# Shaping a nanobody against a fatty acid–CoA ligase

The target is a long-chain-fatty-acid–CoA ligase from Pseudomonadota, possibly just one domain of it. Its site combines helices, strands and loops, mixing hydrophobic and polar side chains.

Target: MQNKIELDVIEPESVSSLHGLFVERVRRSPDLGAYRYFDAPRNEWQALTWAQMAEQTARWQAALIGERLNPGDRVGIMLRNCPQWIMFDQAALSLGLVVVPLYTVDRPDSVAYITQDSGMRVLLIETREQWQALRGVAGHMETVQRFVSLDTFADESEPRLTSASTWLPTQAALQPEPSCDVHALATIMYTSGTTGKPKGVMLSHRNILANARRAQDFRCPSR

Starting nanobody: EVQLQASGGGLVQPGGSLRLSCAASGIEFELLEMSWYRQAPGKQREVVATIDPRGGTYYQDSVEGRFTISRDMAKNTVYLQMNSLKPEDTAVYFCNARLEGSPFVDYWGQGTQVTVSS

The predicted pose of the binder on its target:
Amino acid sequence: MQNKIELDVIEPESVSSLHGLFVERVRRSPDLGAYRYFDAPRNEWQALTWAQMAEQTARWQAALIGERLNPGDRVGIMLRNCPQWIMFDQAALSLGLVVVPLYTVDRPDSVAYITQDSGMRVLLIETREQWQALRGVAGHMETVQRFVSLDTFADESEPRLTSASTWLPTQAALQPEPSCDVHALATIMYTSGTTGKPKGVMLSHRNILANARRAQDFRCPSR
Amino acid sequence: EVQLQASGGGLVQPGGSLRLSCAASGIEFELLEMSWYRQAPGKQREVVATIDPRGGTYYQDSVEGRFTISRDMAKNTVYLQMNSLKPEDTAVYFCNARLEGSPFVDYWGQGTQVTVSS
Repeated sequence: MQNKIELDVIEPESVSSLHGLFVERVRRSPDLGAYRYFDAPRNEWQALTWAQMAEQTARWQAALIGERLNPGDRVGIMLRNCPQWIMFDQAALSLGLVVVPLYTVDRPDSVAYITQDSGMRVLLIETREQWQALRGVAGHMETVQRFVSLDTFADESEPRLTSASTWLPTQAALQPEPSCDVHALATIMYTSGTTGKPKGVMLSHRNILANARRAQDFRCPSR
Repeated sequence: EVQLQASGGGLVQPGGSLRLSCAASGIEFELLEMSWYRQAPGKQREVVATIDPRGGTYYQDSVEGRFTISRDMAKNTVYLQMNSLKPEDTAVYFCNARLEGSPFVDYWGQGTQVTVSS
């Protein structure tokens, strides 16, 4: 059956990873808008194309390579919805890392628990205020080798903390993803548990790809 | 297939209350970040309230204290209790679901009209 011109669906079966889906979208639609966000300093909406998202993802990938992580290592994202969430997520997935989402209203105790339970190596946060809330439990997050903040600031009492503005290279070329088993772990999502402690739900690339077919219709930019 | 069925809109006087419901199917409900958005005529769609997979809630400043987002895990349903309604709350309300492991996409329900008028 012939598809309509407005739909360009990448079949989930044609890729072996979530990053493979991203790369294929960039290849097919480099100049289409991928992400719209509000630029508060300019009081206007902006858009990043798929090519621009890939260029930025390459910078995040290069920074993560510098952390000398192994495939299967866990990294956390504690950001509101923003382009950097996707850039870091894709960079991590491209290296075979496992992404652990955290939420901006998570209590510091919960963040510390999830960090320990997952064995998280790198944690990306957004603001100085978030860091101030977490610093009191940073000693309980011993597996973390690097805290990265989108805000630019310093905390001399925590040598693991850096700002993205310092951590990211100015430019990078996106390195190819190693071969990936579609059944490999992609994400650990922590949900409410019956015992009051968060429960980690393991999701493979296959699990998440199964949901991505429908979603592509809404991410194709043209309105 | 993921489906979101929103309901509960209507006409109400200022100071009144409404409860919106959104039932989700086709995906593991416990993994969803569920949100309510609203769009007034001629305005951009904006997020009103969100509940994350761990039950954390987030509110737009203009509705905090008046609106409450909640969910019923047994019914796979998210709710928005809207109290002390004001004319500026008049909008089409949409429910949204996002699976955190797939950040590229939101699933949307059909809108339900809320009108606050004397």

Numbering runs sequentially along each chain, with no antibody scheme; CDR1 to CDR3 are the nanobody's binding loops. All complexes here are models, and all binding outcomes are predictions rather than measurements. Each step is compared with the baseline, the best design so far.

## Step 1: Leu31 to Phe

What does an aromatic ring do at this CDR1 position?

Prediction: The modelled interface deteriorates sharply. Leu31 rests against target Met189, Val201 and Leu203, whereas the variant cannot be placed reliably. The ring may be too bulky for this patch. Leucine stays.

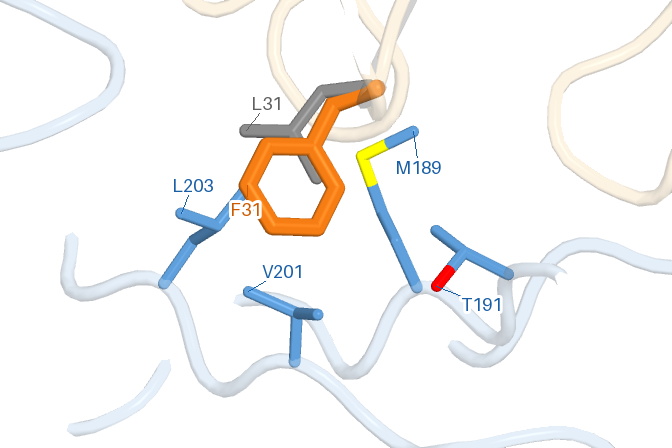
Leu31 to Phe overlaid on the earlier pose (old side chain gray, new orange), with target Met189, Val201 and Leu203 in blue. Each close-up shows one of several predicted models, with close polar atoms joined by dashes; the text follows the consensus of the predictions, so the two can differ.

## Step 2: Pro53 to Leu, Glu100 to Arg, Pro103 to Phe

How does one CDR2 mutation fare alongside two in CDR3?

Prediction: Together they greatly improve the modelled interface. The pose shifts. Leu53 keeps proline's contact with target Tyr103 and adds Met189, Thr191 and backbone hydrogen bonds. Arg100 also stays against target Tyr103, trading Pro101 and Met189 for Trp85. Binder position 103 leaves target Ile86 for Leu21, Phe22 and Ala215. Greater hydrophobic burial probably helps, though no single mutation can be credited. All three carry forward.

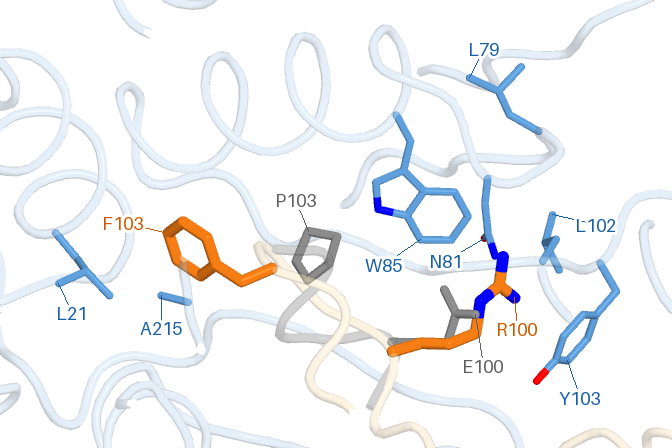
Glu100 to Arg and Pro103 to Phe, with target Leu21, Trp85, Tyr103 and Ala215.

## Step 3: Arg54 to Lys

What follows from exchanging positive side chains in CDR2?

Prediction: The modelled interface deteriorates. Arg54 forms a salt bridge with target Asp106 and a hydrogen bond to the Tyr190 backbone. In a shifted pose, lysine keeps only the packing against target Tyr103, suggesting that arginine's flat, branched tip matters beyond its charge. Arginine stays.

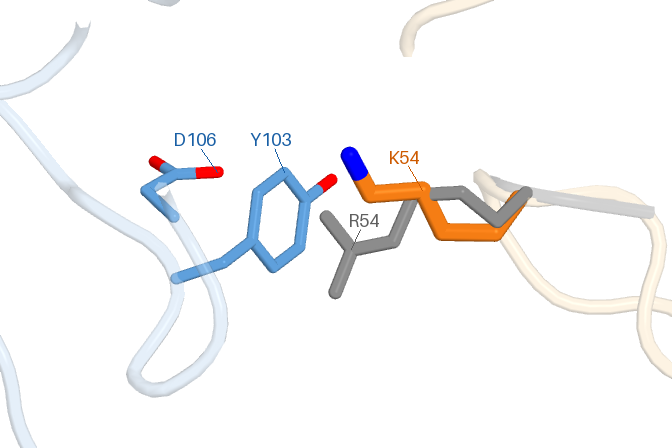
Arg54 to Lys, with the old binder overlaid on the new pose, near target Tyr103 and Asp106.

## Step 4: Asp52 to Lys

What does reversing this CDR2 charge do?

Prediction: The modelled interface is essentially unchanged. Both side chains lie against target Tyr103, so the sign of the charge seems unimportant. The baseline stands.

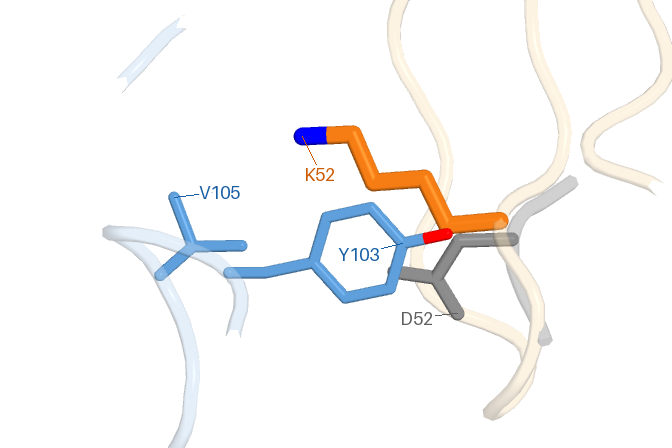
Asp52 to Lys, beside target Tyr103 and Val105.

## Step 5: Arg54 to Thr, Tyr107 to Phe

What if a CDR2 side chain shortens and CDR3 sheds a hydroxyl?

Prediction: The modelled interface deteriorates severely, leaving no dependable pose. Binder Tyr107 only grazes target Asn211, so losing Arg54's salt bridge and packing is the likelier cause, consistent with step 3. Neither mutation is kept.

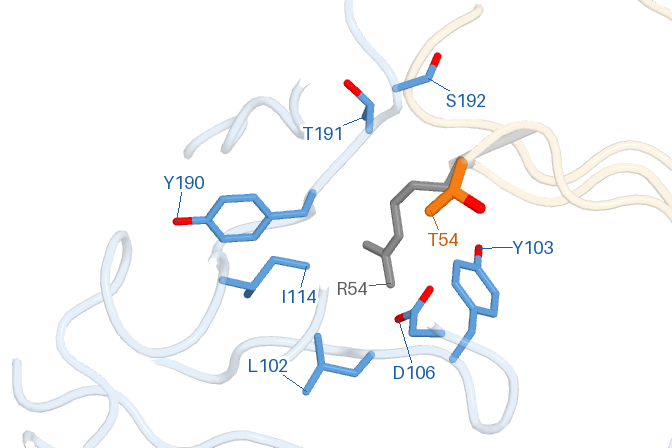
Arg54 to Thr overlaid on the earlier pose, near target Tyr103, Asp106 and Tyr190.

## Step 6: Gly101 to Ala

What does an extra methyl group do in CDR3?

Prediction: It improves the modelled interface. Glycine merely brushes the target, while alanine packs against its Ile208. Binder Arg100 gains hydrogen bonds to target Asn81 and the Leu79 backbone, and binder Ser102 gains one to target Gln90. The methyl may fill a gap and steady the loop. Ala101 joins the baseline.

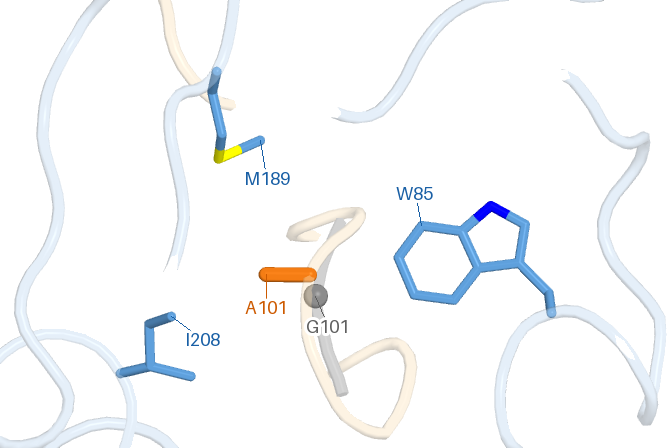
Gly101 to Ala, among target Trp85, Met189 and Ile208.

## Step 7: Tyr58 to Ser

What happens when a small polar residue replaces this CDR2 ring?

Prediction: The modelled interface holds level. Tyrosine's contact with target Val105 disappears and serine finds no lasting partner, suggesting that this contact contributes little. Tyrosine stays.

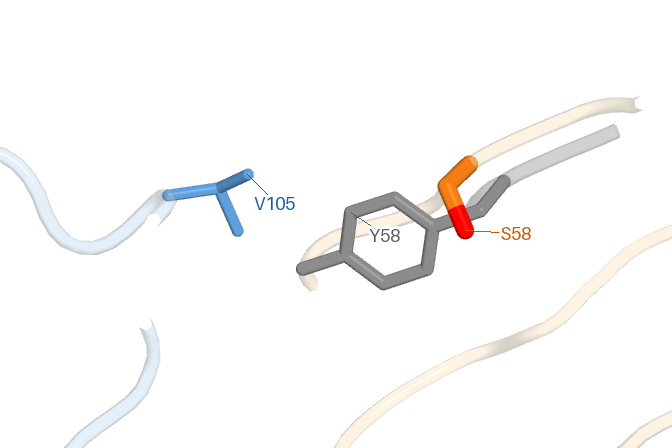
Tyr58 to Ser, near target Val105.

## Step 8: Arg98 to Lys, Val105 to Thr

How does this CDR3 pair fare?

Prediction: Little changes for the modelled interface. Lys98 loses arginine's faint contact with target Asn81, and Thr105 only skims target Asn211, where valine packs. Neither contact appears decisive, and the baseline remains.

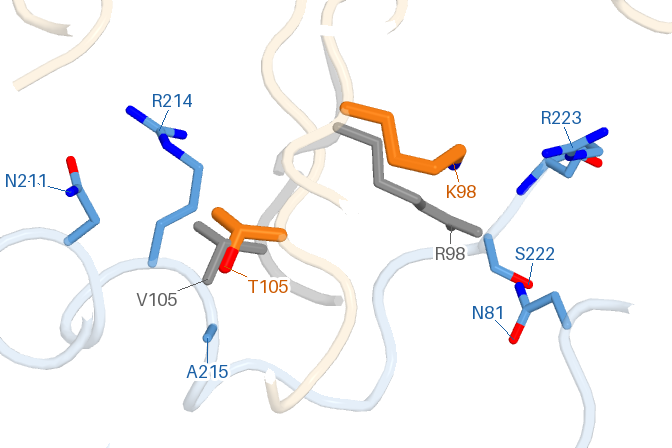
Arg98 to Lys and Val105 to Thr, with target Asn81, Asn211 and Arg214.

## Step 9: Arg100 to Gly, Val105 to Ile

What comes of removing one CDR3 side chain and enlarging another?

Prediction: With this pair, the modelled interface deteriorates. Gly100 lacks arginine's hydrogen bonds to target Asn81 and the backbones of Leu79 and Leu102. The pose shifts, and Ile105 meets target Ile208 and Ala215 instead of Asn211. That packing apparently cannot offset the missing bonds. Both mutations are dropped.

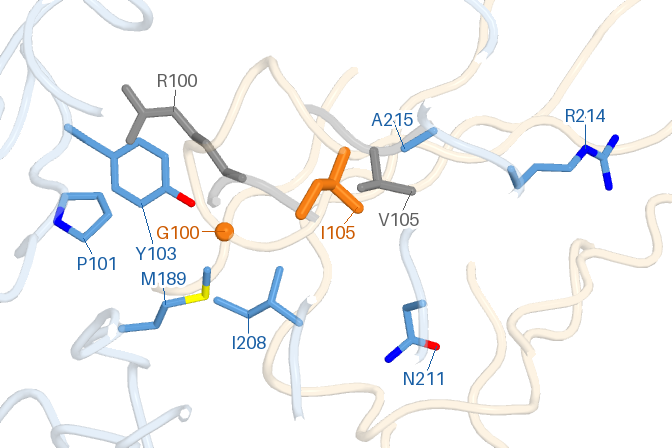
Arg100 to Gly and Val105 to Ile, with target Tyr103, Met189, Ile208 and Ala215.

## Step 10: Asp52 to Gly, Phe104 to Leu

What do smaller residues in CDR2 and CDR3 bring?

Prediction: The modelled interface deteriorates. Leu104 retains phenylalanine's target partners, Asn81, Trp85 and Ile86. Gly52 gives up target Tyr103, and neighbouring Leu53 loses its hydrogen bond to that residue and its packing against target Met189. Glycine may loosen CDR2, but either mutation could be responsible. Neither carries forward.

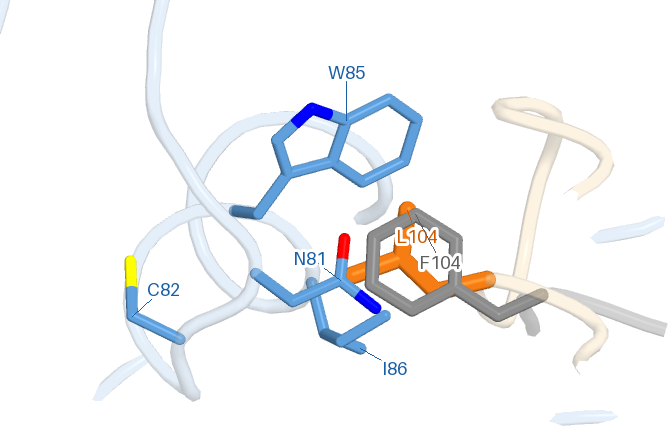
Phe104 to Leu, beside target Asn81, Trp85 and Ile86.

## Step 11: Asp52 to Leu

How does a hydrophobic residue fare at this CDR2 position?

Prediction: The modelled interface improves. Like aspartate, leucine lies against target Tyr103, while a few contacts elsewhere disappear, so contacts alone do not explain the gain. A nonpolar side chain may suit that ring better than either charge does. Leu52 is adopted.

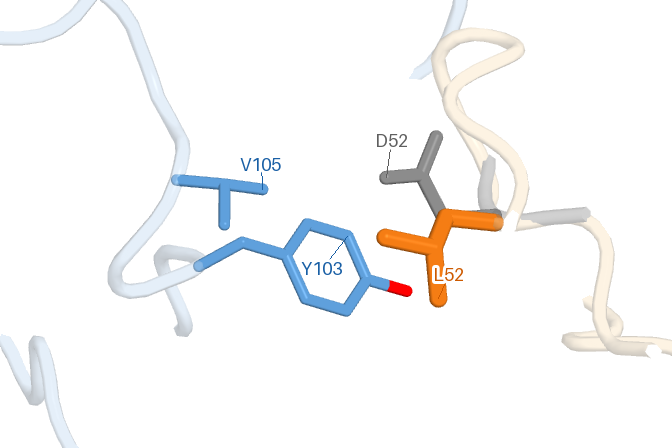
Asp52 to Leu, beside target Tyr103 and Val105.

## Step 12: Phe104 to Trp

What does a larger ring do in CDR3?

Prediction: It leaves the modelled interface about level. Tryptophan keeps target Asn81 and Trp85 but loses Ile86, and the extra bulk seems to offer no advantage. Phenylalanine stays.

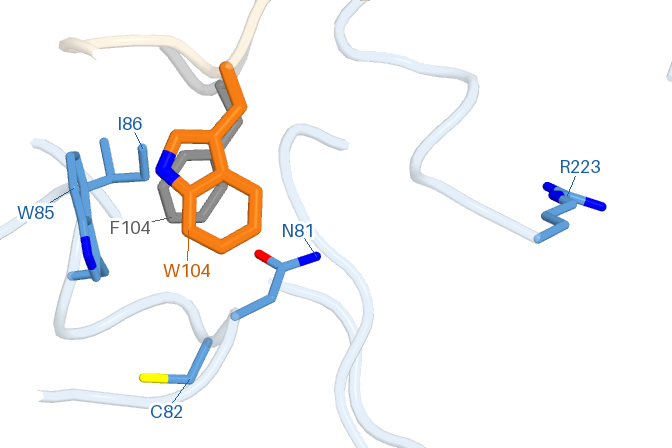
Phe104 to Trp, near target Asn81, Trp85 and Ile86.

## Step 13: Leu31 to Ile, Gly56 to Ser

What if a branch point moves in CDR1 and CDR2 gains a hydroxyl?

Prediction: The pair improves the modelled interface. Ile31 keeps target Met189, Val201 and Leu203, while Ser56 brushes target Val105 where glycine has no lasting partner. Binder Glu30, Glu33 and Arg54 gain packing against target Val201, Tyr103 and Ile114, respectively. The loops may settle more snugly, though the mutations' effects cannot be separated. Both enter the baseline.

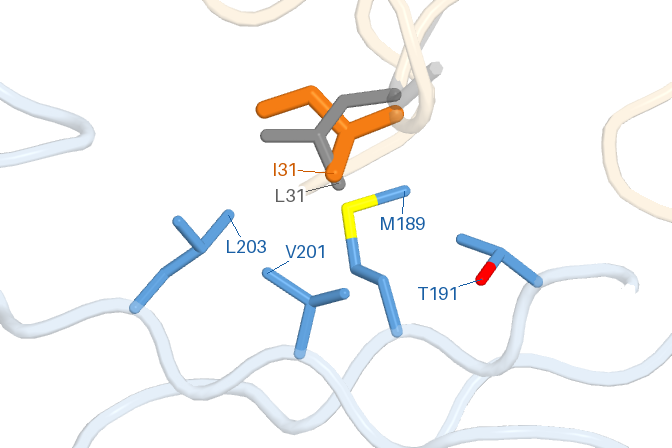
Leu31 to Ile, with target Met189, Val201 and Leu203.

## Step 14: Ala101 to Val, Ser102 to Gly

What follows from redistributing bulk between these CDR3 neighbours?

Prediction: Here the modelled interface deteriorates. Val101 presses against target Thr187, Met189 and Ile208, which alanine now only grazes, while Gly102 loses serine's contact with target Leu18. Crowding by valine or flexibility from glycine could be the cause. The baseline stands.

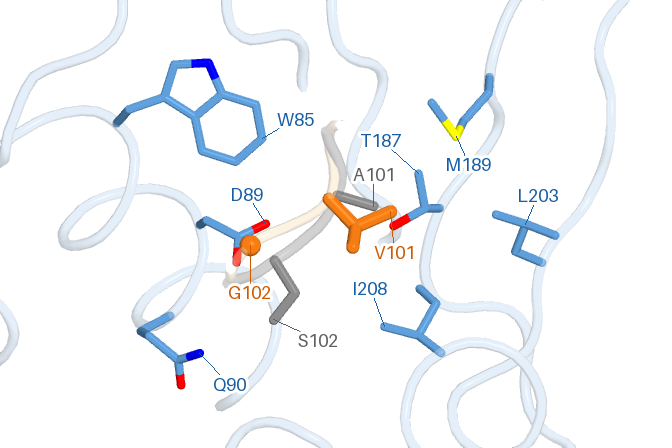
Ala101 to Val and Ser102 to Gly, with target Asp89, Thr187, Met189 and Ile208.

## Step 15: Phe103 to Tyr

What does a hydroxyl on this CDR3 ring do?

Prediction: The modelled interface fares about the same. The new tyrosine still packs against target Leu18, Leu21 and Ala215, adding hydrogen bonds to Gln90 and the backbones of Leu18 and Phe22. These may only repay the cost of taking the hydroxyl out of water. Phenylalanine is retained.

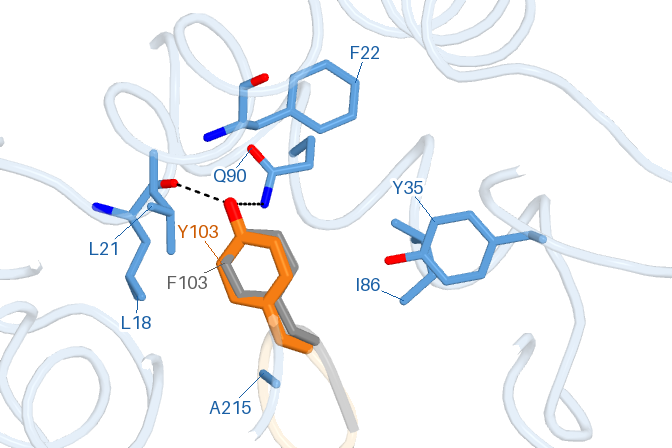
Binder Phe103 to Tyr, among target Leu18, Leu21, Phe22 and Gln90.

## The resulting design

The best design comes from step 13, and its confidently modelled interface improves greatly on the start. It carries Ile31, Leu52, Leu53, Ser56, Arg100, Ala101 and Phe103.

Final nanobody: EVQLQASGGGLVQPGGSLRLSCAASGIEFEILEMSWYRQAPGKQREVVATILLRGSTYYQDSVEGRFTISRDMAKNTVYLQMNSLKPEDTAVYFCNARLRASFFVDYWGQGTQVTVSS

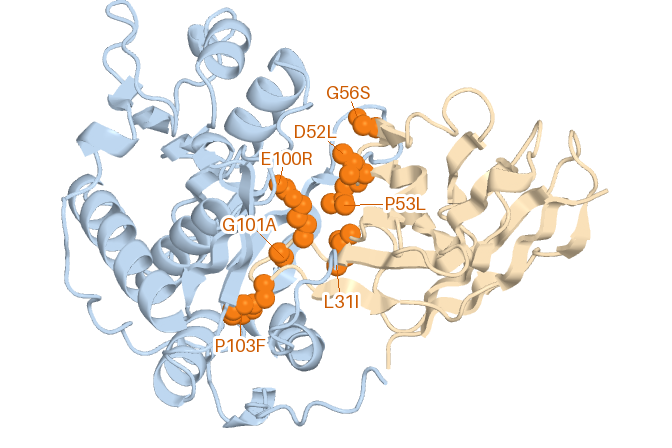
The final complex, with the target pale blue, the binder pale orange and mutated side chains as orange spheres.

## What this target wants

The predictions favor two binder arginines: Arg54, pairing with target Asp106, and Arg100, hydrogen bonding to target Asn81 and nearby backbone.

Around them, the models favor hydrophobic binder residues: Ile31 on target Met189, Val201 and Leu203; Leu52 and Leu53 against target Tyr103; an aromatic ring at binder 103 beside target Leu18 and Leu21; and another at binder 104 against target Trp85. Small alanine suits binder position 101, while 58, 98 and 105 appear more tolerant.

They argue against phenylalanine at binder 31 and against replacing Arg54. Glycine at binder 52, 100 or 102 also looks unfavorable, although each appears only alongside another mutation.